The target is an HTH ArsR-type domain-containing protein from an unclassified member of the Thermoplasmatales, and the sequence used may cover just one domain.

Target sequence: MQTQDVLGELNDYAGIFKLLGDPTRLHIMAILNLKELCVCELVELLSLSQSNISQHLAKLRSYSLVRERKEAQWIYYSINWERTTLLKEIMGLIRLDKDEIDAIMSFSRKDKCKI

Starting nanobody (VHH): QVQLQESGGGLVMTGGSLRLSCAVSGRTSDIATVAWFRQAPGKEREFVSGMILQYDYPYSADSVKDRFTISRDKTKNTVYLQMNSLKPEDTAVYYCAALVPGSGLTNVDPDDFDYWGQGTQVTVSS

Computed backbone of the complex, before any changes:
């Protein structure tokens, strides 16, 4: 392994930690750990504006921490688990409470994400 | 490597009950979800019930959620499917499957599950 490869890994990890060091982005990731969701579902779960949620998702996507999947007029977000094995470790430490898990599990895909 | 062993299948009359067991062994720390699927003759495998291990949280297909209950015994690394009020349309081979992180903890798509048992037959007679 070359010295440049080690420095590249350190910069990559530092970028991931910097992005996940935001409570809202970390919460978004913890929710997506359970289920693929659209922006409107995240808006409902987090009670933040759509522009706020979309901005956080854009930052996560710019570092390849989430993926988009288009289905008709909807865009679904999920964790990009292939980005780094670190994501499995971080998500395994976070606990959502039962009421939040129930809320996440209650969403129907077809009607909730119409704007 | 993870191994899954189902047991508890058999013949039961309509309205009866069965409890299926799935013993999970090997590198079990990598497993995020254990789920039951079933396959009736001439049909595709369909999701029945799953257990999100991180949260001890059960989830089930709408068609069975009021009759089937999934549970877990951590000390035995075993997941159970309690099937009550059985109907002839529940007749199928039941498979235990395990998911590693990579497609979401509440996955219901059999193509996304990483490890599979050999299956156990459940037959519900009238």
């Amino acid at each position: 392994m070359q010295t440049q490869d080690v420095l590249g890994e350190l910069n990559d990890y530092a970028g991931i930690f910097k992005l996940l060091g935001d409570p809202t982005r970390l919460h978004i990731m913890a929710i997506l750990n359970l289920k693929e969701l659209c922006v409107c579902e995240l808006v409902e779960l987090l009670s933040l504006s759509q522009s706020n949620i979309s901005q956080h998702l854009a930052k996560l996507r710019s570092y390849s921490l989430v993926r988009e999947r288009k289905e008709a007029q909807w865009i679904y977000y999920s964790i990009n688990w292939e980005r780094t094995t670190l994501l499995k470790e971080i998500m395994g430490l976070i606990r959502l409470d039962k009421d939040e898990i129930d809320a996440i599990m209650s969403f129907s895909r077809k009607d909730k994400c119409k704007i | 490597q993870v191994q899954l062993q189902e047991s508890g299948g058999g013949l039961v009359m309509t309205g009866g009950s069965l409890r299926l067991s799935c013993a999970v062994s090997g590198r079990t720390s990598d497993i995020a979800t254990v789920a039951w699927f079933r396959q009736a003759p001439g049909k595709e495998r369909e999701f029945v019930s799953g257990m999100i291990l991180q949260y001890d949280y059960p989830y089930s297909a709408d068609s069975v959620k009021d009759r089937f209950t999934i549970s877990r015994d951590k000390t035995k690394n075993t997941v159970y499917l309690q099937m009550n009020s059985l109907k002839p349309e529940d007749t199928a081979v039941y498979y235990c499957a395990a998911l590693v992180p990579g497609s979401g903890l509440t996955n219901v798509d059999p193509d996304d599950f990483d490890y599979w048992g050999q299956g156990t037959q459940v037959t519900v007679s009238s």

Numbering is sequential along each chain, not by an antibody scheme. The site comprised target Leu32 to Glu36, Trp81, and residues from Lys88 to Met105. It offered hydrophobic side chains at Leu34, Leu96, Ile101 and Met105, with backbone groups available for hydrogen bonds nearby. The nanobody initially engaged it mainly through CDR2 and CDR3. All structures and binding effects described here were predicted computationally, not measured.

## Design 1: positions 59, 99 and 111

Changing binder tyrosine 59 to valine, leucine 99 to lysine and aspartate 111 to arginine was predicted to strengthen binding. Valine lay against target Met105 as tyrosine had, suggesting that this contact needed no ring. Positions 99 and 111 had no lasting contact before or after, so the interface did not explain the gain. All three replacements were kept.

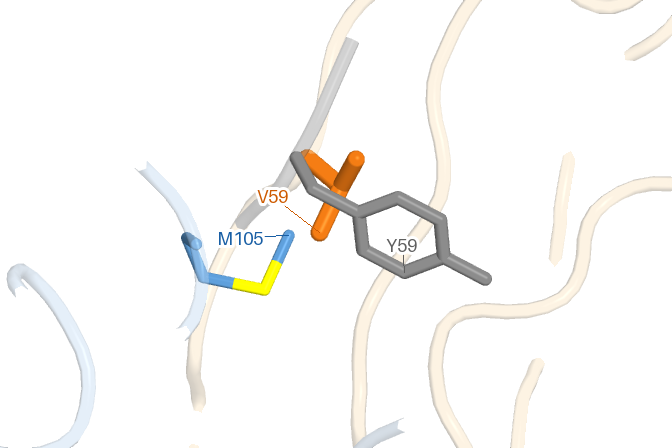
Tyrosine 59 to valine beside target Met105, with the old side chain gray, the new one orange and target residues blue. In every panel, a dashed line is a polar contact in that particular model; a bond that most other predictions lack is treated as absent in the text.

## Design 2: positions 55, 102 and 105

With tyrosine 55 to arginine, glycine 102 to isoleucine and leucine 105 to valine, predicted affinity was much lower than for design 1. The nanobody could not be placed reliably. Its Tyr55 had nestled among target Leu34, Arg95, Leu96 and Ile101, a largely hydrophobic patch with a positive charge that may suit arginine poorly.

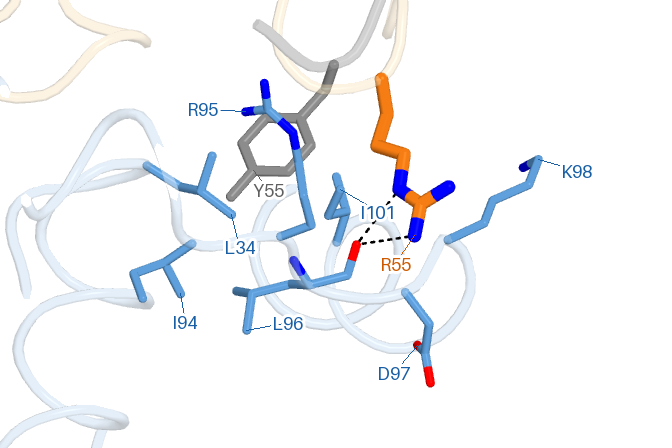
Tyrosine 55 to arginine near target Leu34, Arg95, Leu96 and Ile101.

## Design 3: positions 54, 55 and 106

Together, glutamine 54 to threonine, tyrosine 55 to tryptophan and threonine 106 to glutamate were predicted to weaken binding greatly. The original side chains had all hydrogen-bonded to the target backbone. No dependable complex emerged, but threonine may have been too short, tryptophan too bulky, or glutamate unable to donate the bond made by binder Thr106.

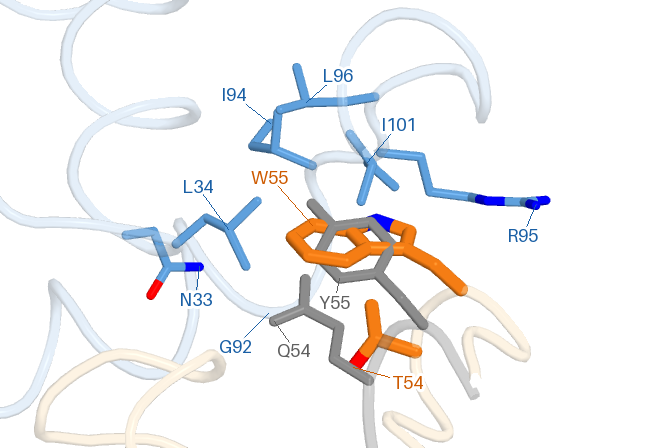
Tyrosine 55 to tryptophan and glutamine 54 to threonine near target Asn33, Leu34 and Ile94.

## Design 4: positions 33, 103 and 104

Predicted affinity rose above that of design 1 with threonine 33 to valine, serine 103 to glycine and glycine 104 to isoleucine. Where glycine had only grazed the target, Ile104 rested against its Lys35 and Glu36, plausibly covering their hydrocarbon stems. Binder Gly103 made only light contact, and Val33 none that persisted.

Elsewhere, binder Gln54 exchanged a hydrogen bond to target Asn33 for one to the Gly92 backbone. Binder Pro101 left target Trp81, and binder Leu105 lost its backbone bond to target Leu34. No single replacement could be credited, and all three entered the best design so far.

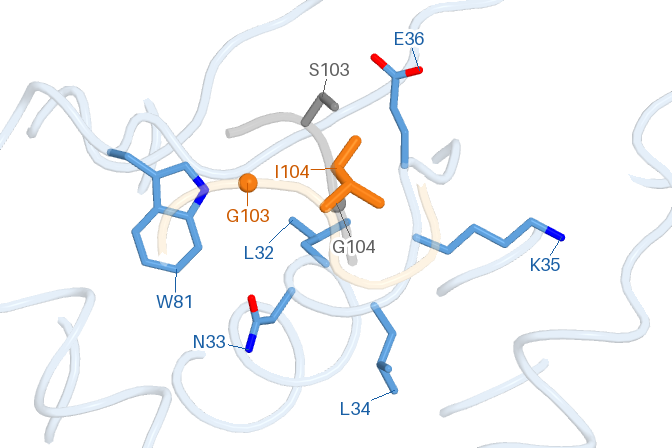
Glycine 104 to isoleucine and serine 103 to glycine beside target Leu32 to Glu36 and Trp81.

## Design 5: positions 57 and 106

Changing tyrosine 57 to phenylalanine and threonine 106 to asparagine left predicted affinity far below that of design 4. Phenylalanine still covered target Ile101 and Met105 but lacked the hydroxyl that had bonded to Asp102. Binder Asn106 paired backbones with target Leu34, yet lost threonine's side-chain bond and packing there. Either missing hydroxyl could have mattered.

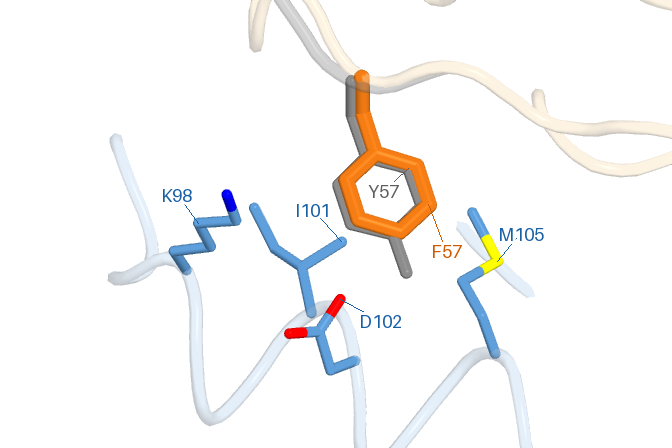
Tyrosine 57 to phenylalanine beside target Ile101, Asp102 and Met105.

## Design 6: positions 102 and 103

Much weaker binding was predicted for glycine 102 to glutamate with glycine 103 to leucine. The backbone bond from binder Gly102 to target Trp81 disappeared, and the new side chains only brushed target Lys88 and Trp81. Binder Gln54 switched from target Gly92 back to Asn33, while binder Val59 left target Met105. The loop may need the backbone freedom that glycine allows.

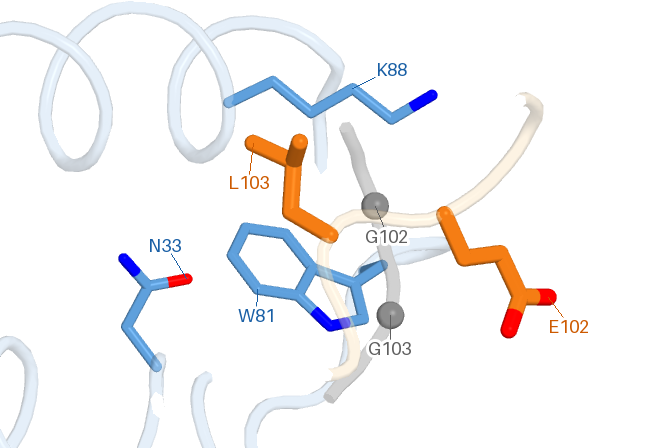
Glycine 102 to glutamate and glycine 103 to leucine near target Asn33, Trp81 and Lys88.

## Design 7: positions 55, 57 and 101

The combination of tyrosine 55 to serine, tyrosine 57 to phenylalanine and proline 101 to serine sharply lowered predicted affinity. Its placement was uncertain. Serine probably could not fill the space binder Tyr55 had occupied, and phenylalanine could not supply the hydrogen bond to target Asp102.

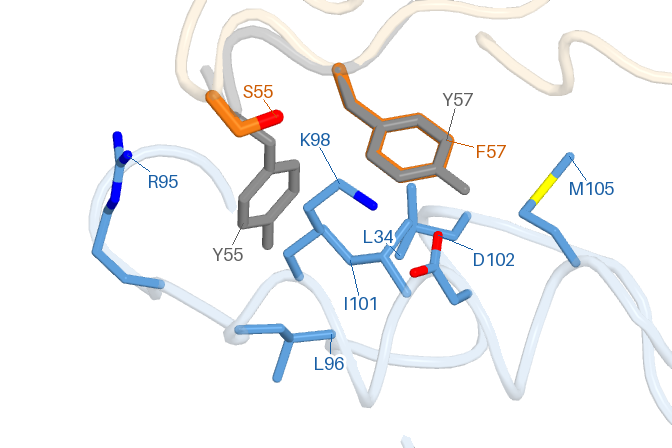
Tyrosine 55 to serine and tyrosine 57 to phenylalanine, overlaid on the earlier pose near target Leu34, Ile101 and Asp102.

## Design 8: positions 99 and 103

Reverting lysine 99 to leucine and glycine 103 to serine was predicted to weaken binding substantially. Neither restored residue held a target contact, and even Gly103 had only skimmed the surface. As in design 6, binder Gln54 left target Gly92 and binder Val59 left target Met105, while binder Ile52 settled against target Leu34 and Met105. An indirect effect on loop shape seemed possible.

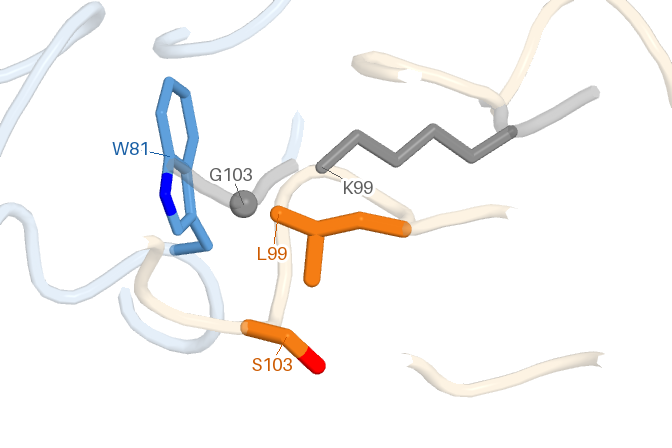
Glycine 103 to serine and lysine 99 to leucine, shown with target Trp81.

## Design 9: positions 52 and 57

Predicted affinity fell steeply with isoleucine 52 to valine and tyrosine 57 to arginine. No trustworthy arrangement was found. Binder Ile52 had scarcely reached target Leu34, making the loss of binder Tyr57 the likelier cause. Arginine could in principle pair with target Asp102, but may cover Ile101 and Met105 less well than a ring.

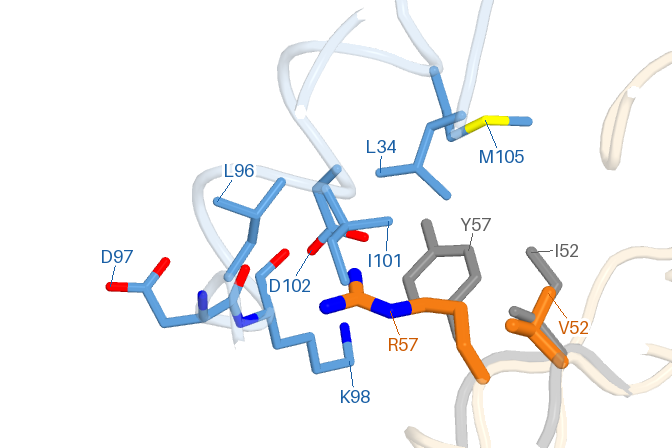
Tyrosine 57 to arginine and isoleucine 52 to valine, overlaid on the earlier pose near target Leu34, Asp102 and Met105.

## Design 10: positions 52, 57 and 106

Isoleucine 52 to threonine, tyrosine 57 to lysine and threonine 106 to valine gave much lower predicted affinity. The new contacts could not be established. Valine matches threonine's size but lacks the hydroxyl that had bonded to the backbone of target Leu34, which may have compounded the loss of binder Tyr57.

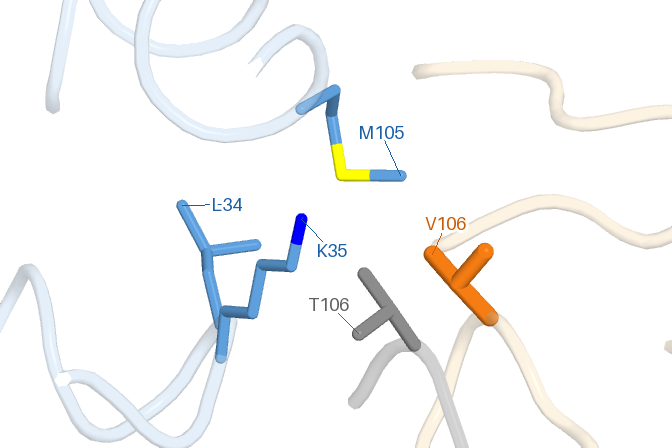
Threonine 106 to valine, overlaid on the earlier pose beside target Leu34, Lys35 and Met105.

## Design 11: positions 52, 101 and 105

Binding was predicted to be far weaker after changing isoleucine 52 to histidine, proline 101 to asparagine and leucine 105 to valine. Leucine had lain against target Asn33 and Leu34 and paired backbones with Asn33, whereas valine met Lys35. Binder position 101 moved from target Lys88 to Trp81, and binder His52 and Ile104 engaged target Leu34. CDR3 appeared to have slipped along the site.

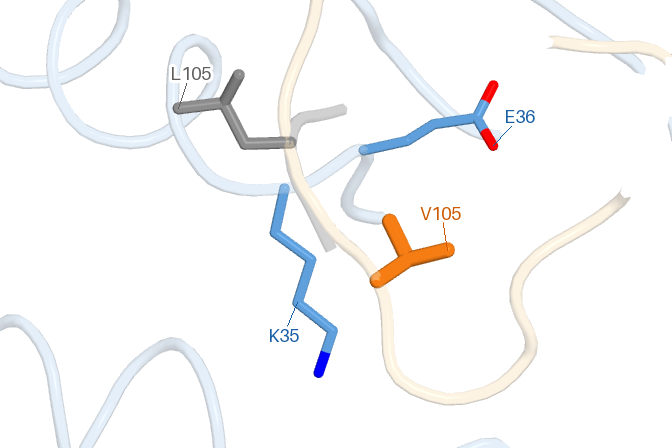
Leucine 105 to valine near target Lys35 and Glu36, with the old binder overlaid on the new pose.

## Design 12: positions 57 and 105

Pairing tyrosine 57 to lysine with leucine 105 to glutamate was predicted to weaken binding severely. The resulting complex was too uncertain to interpret. Both replacements put charges where the binder had covered hydrophobic target residues, including Leu34 and Ile101, and burying those charges would probably be costly.

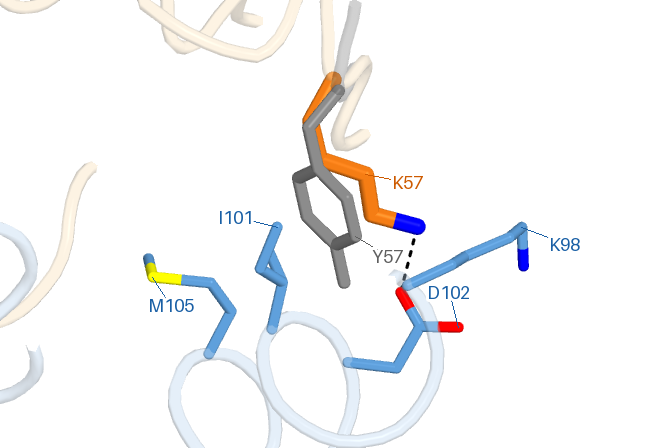
Tyrosine 57 to lysine near target Lys98, Ile101, Asp102 and Met105.

## Design 13: positions 57 and 102

Tyrosine 57 to phenylalanine with glycine 102 to alanine produced a large drop in predicted affinity. The nanobody had no well-defined position. Beyond the missing hydroxyl for target Asp102, alanine's methyl group may have disturbed the backbone turn that bonded to target Trp81.

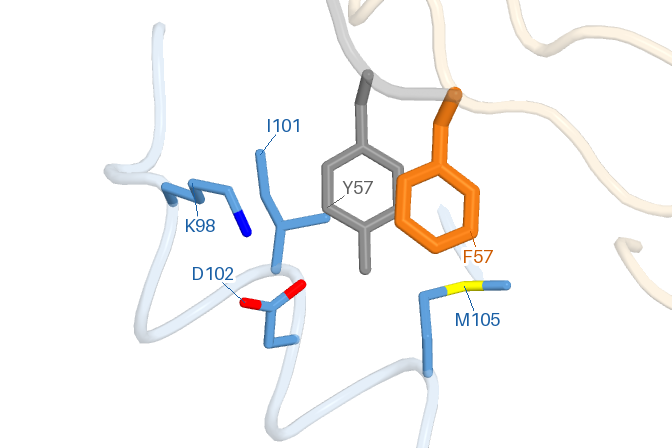
Tyrosine 57 to phenylalanine, shown with target Lys98, Ile101, Asp102 and Met105.

## Design 14: positions 57, 103 and 105

For tyrosine 57 to asparagine, glycine 103 to tyrosine and leucine 105 to methionine, predicted affinity was far lower. Without a reliable structure, the cause stayed open. Asparagine may have been too small to cover target Ile101 and Met105, and tyrosine too large for the place near target Asn33 and Trp81.

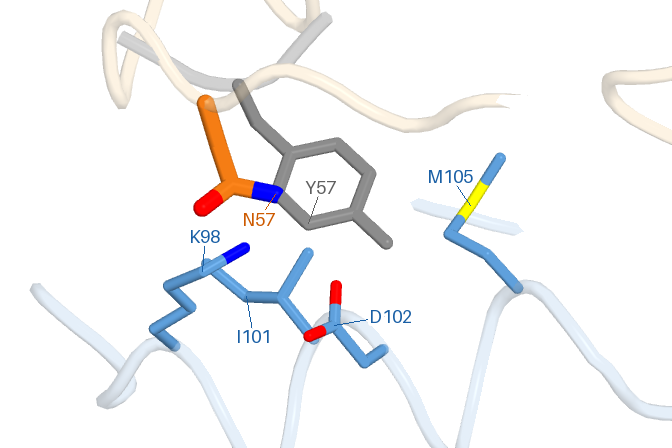
Tyrosine 57 to asparagine beside target Ile101, Asp102 and Met105.

## Design 15: positions 52, 57 and 101

Changing isoleucine 52 to valine, tyrosine 57 to phenylalanine and proline 101 to serine was predicted to weaken binding greatly. The interface was unresolved. Phenylalanine again ruled out the side-chain bond to target Asp102, while serine may have loosened the loop where proline had leaned on target Lys88.

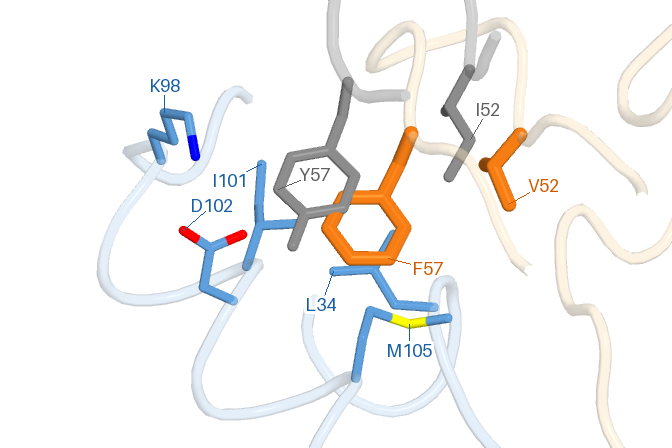
Tyrosine 57 to phenylalanine and isoleucine 52 to valine near target Leu34, Asp102 and Met105.

## Design 16: positions 33 and 101

Much lower predicted affinity followed valine 33 to threonine and proline 101 to leucine. Leucine retained proline's contact with target Lys88 and added Trp81, while binder position 33 stayed out of the interface. As in designs 6, 8 and 11, however, binder Gln54 and Val59 lost target Gly92 and Met105, respectively. Extra local packing may have cost a better fit elsewhere.

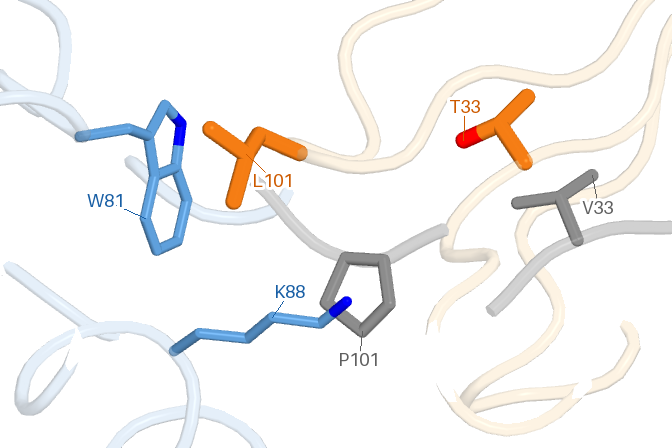
Proline 101 to leucine and valine 33 to threonine, shown with target Trp81 and Lys88.

## Design 17: positions 59 and 106

Valine 59 to leucine with threonine 106 to serine was predicted to strengthen binding relative to design 4, until then the best design so far. Serine gave up packing against target Leu34, but kept the hydroxyl bond to its backbone, added a backbone-to-backbone bond, and still met Met105. Binder Leu59 touched target Met105 more lightly than valine had.

Binder Gly103 gained a backbone bond to target Trp81, while binder Gln54 lost one to target Arg95. The smaller serine may have let CDR3 settle better, though its effect was not isolated. Both replacements were kept.

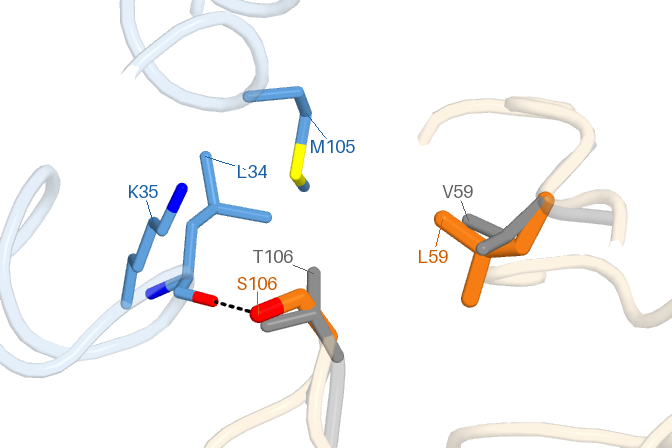
Threonine 106 to serine and valine 59 to leucine beside target Leu34, Lys35 and Met105.

## What the predictions favored

Design 17 was the best overall, with far higher predicted affinity than the start and a confidently modelled interface. It carried Val33, Leu59, Lys99, Gly103, Ile104, Ser106 and Arg111.

Final sequence: QVQLQESGGGLVMTGGSLRLSCAVSGRTSDIAVVAWFRQAPGKEREFVSGMILQYDYPLSADSVKDRFTISRDKTKNTVYLQMNSLKPEDTAVYYCAAKVPGGILSNVDPRDFDYWGQGTQVTVSS

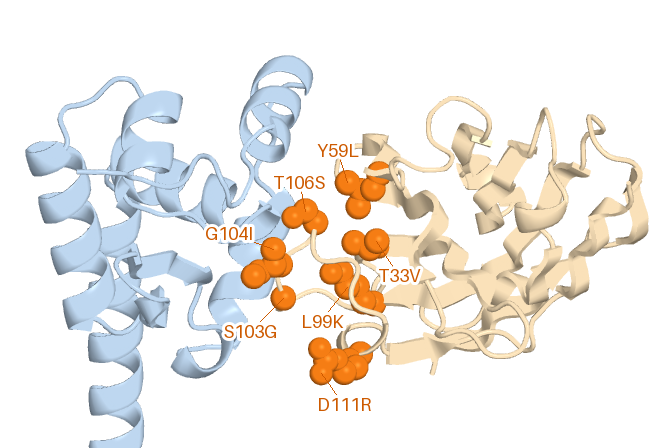
The final complex, with the target pale blue, the binder pale orange and side chains that differ from the start as orange spheres.

Because replacements always came in groups, preferences at individual positions remained inferences. In CDR2, the predictions favored Gln54 for reaching the backbone of target Met91, Gly92 and Ile94, and tyrosines that combined a ring with a hydroxyl. Binder Tyr55 filled the patch around target Leu34 and Leu96 and bonded to the Ile94 backbone. Binder Tyr57 covered target Ile101 and Met105 and bonded to Asp102.

In CDR3, they favored proline at 101 against target Lys88, glycines at 102 and 103 offering backbone to target Trp81, isoleucine at 104 against target Lys35, and leucine at 105 over target Asn33 and Leu34. Binder position 106 appeared to need a small side chain with a hydroxyl.

The predictions argued against charges at binder positions 55, 57, 105 and 106, added bulk at 102 and 103, and replacing Pro101 or Leu105. Every design that gave up Tyr55 or Tyr57 had much lower predicted affinity, even when phenylalanine preserved the ring at 57.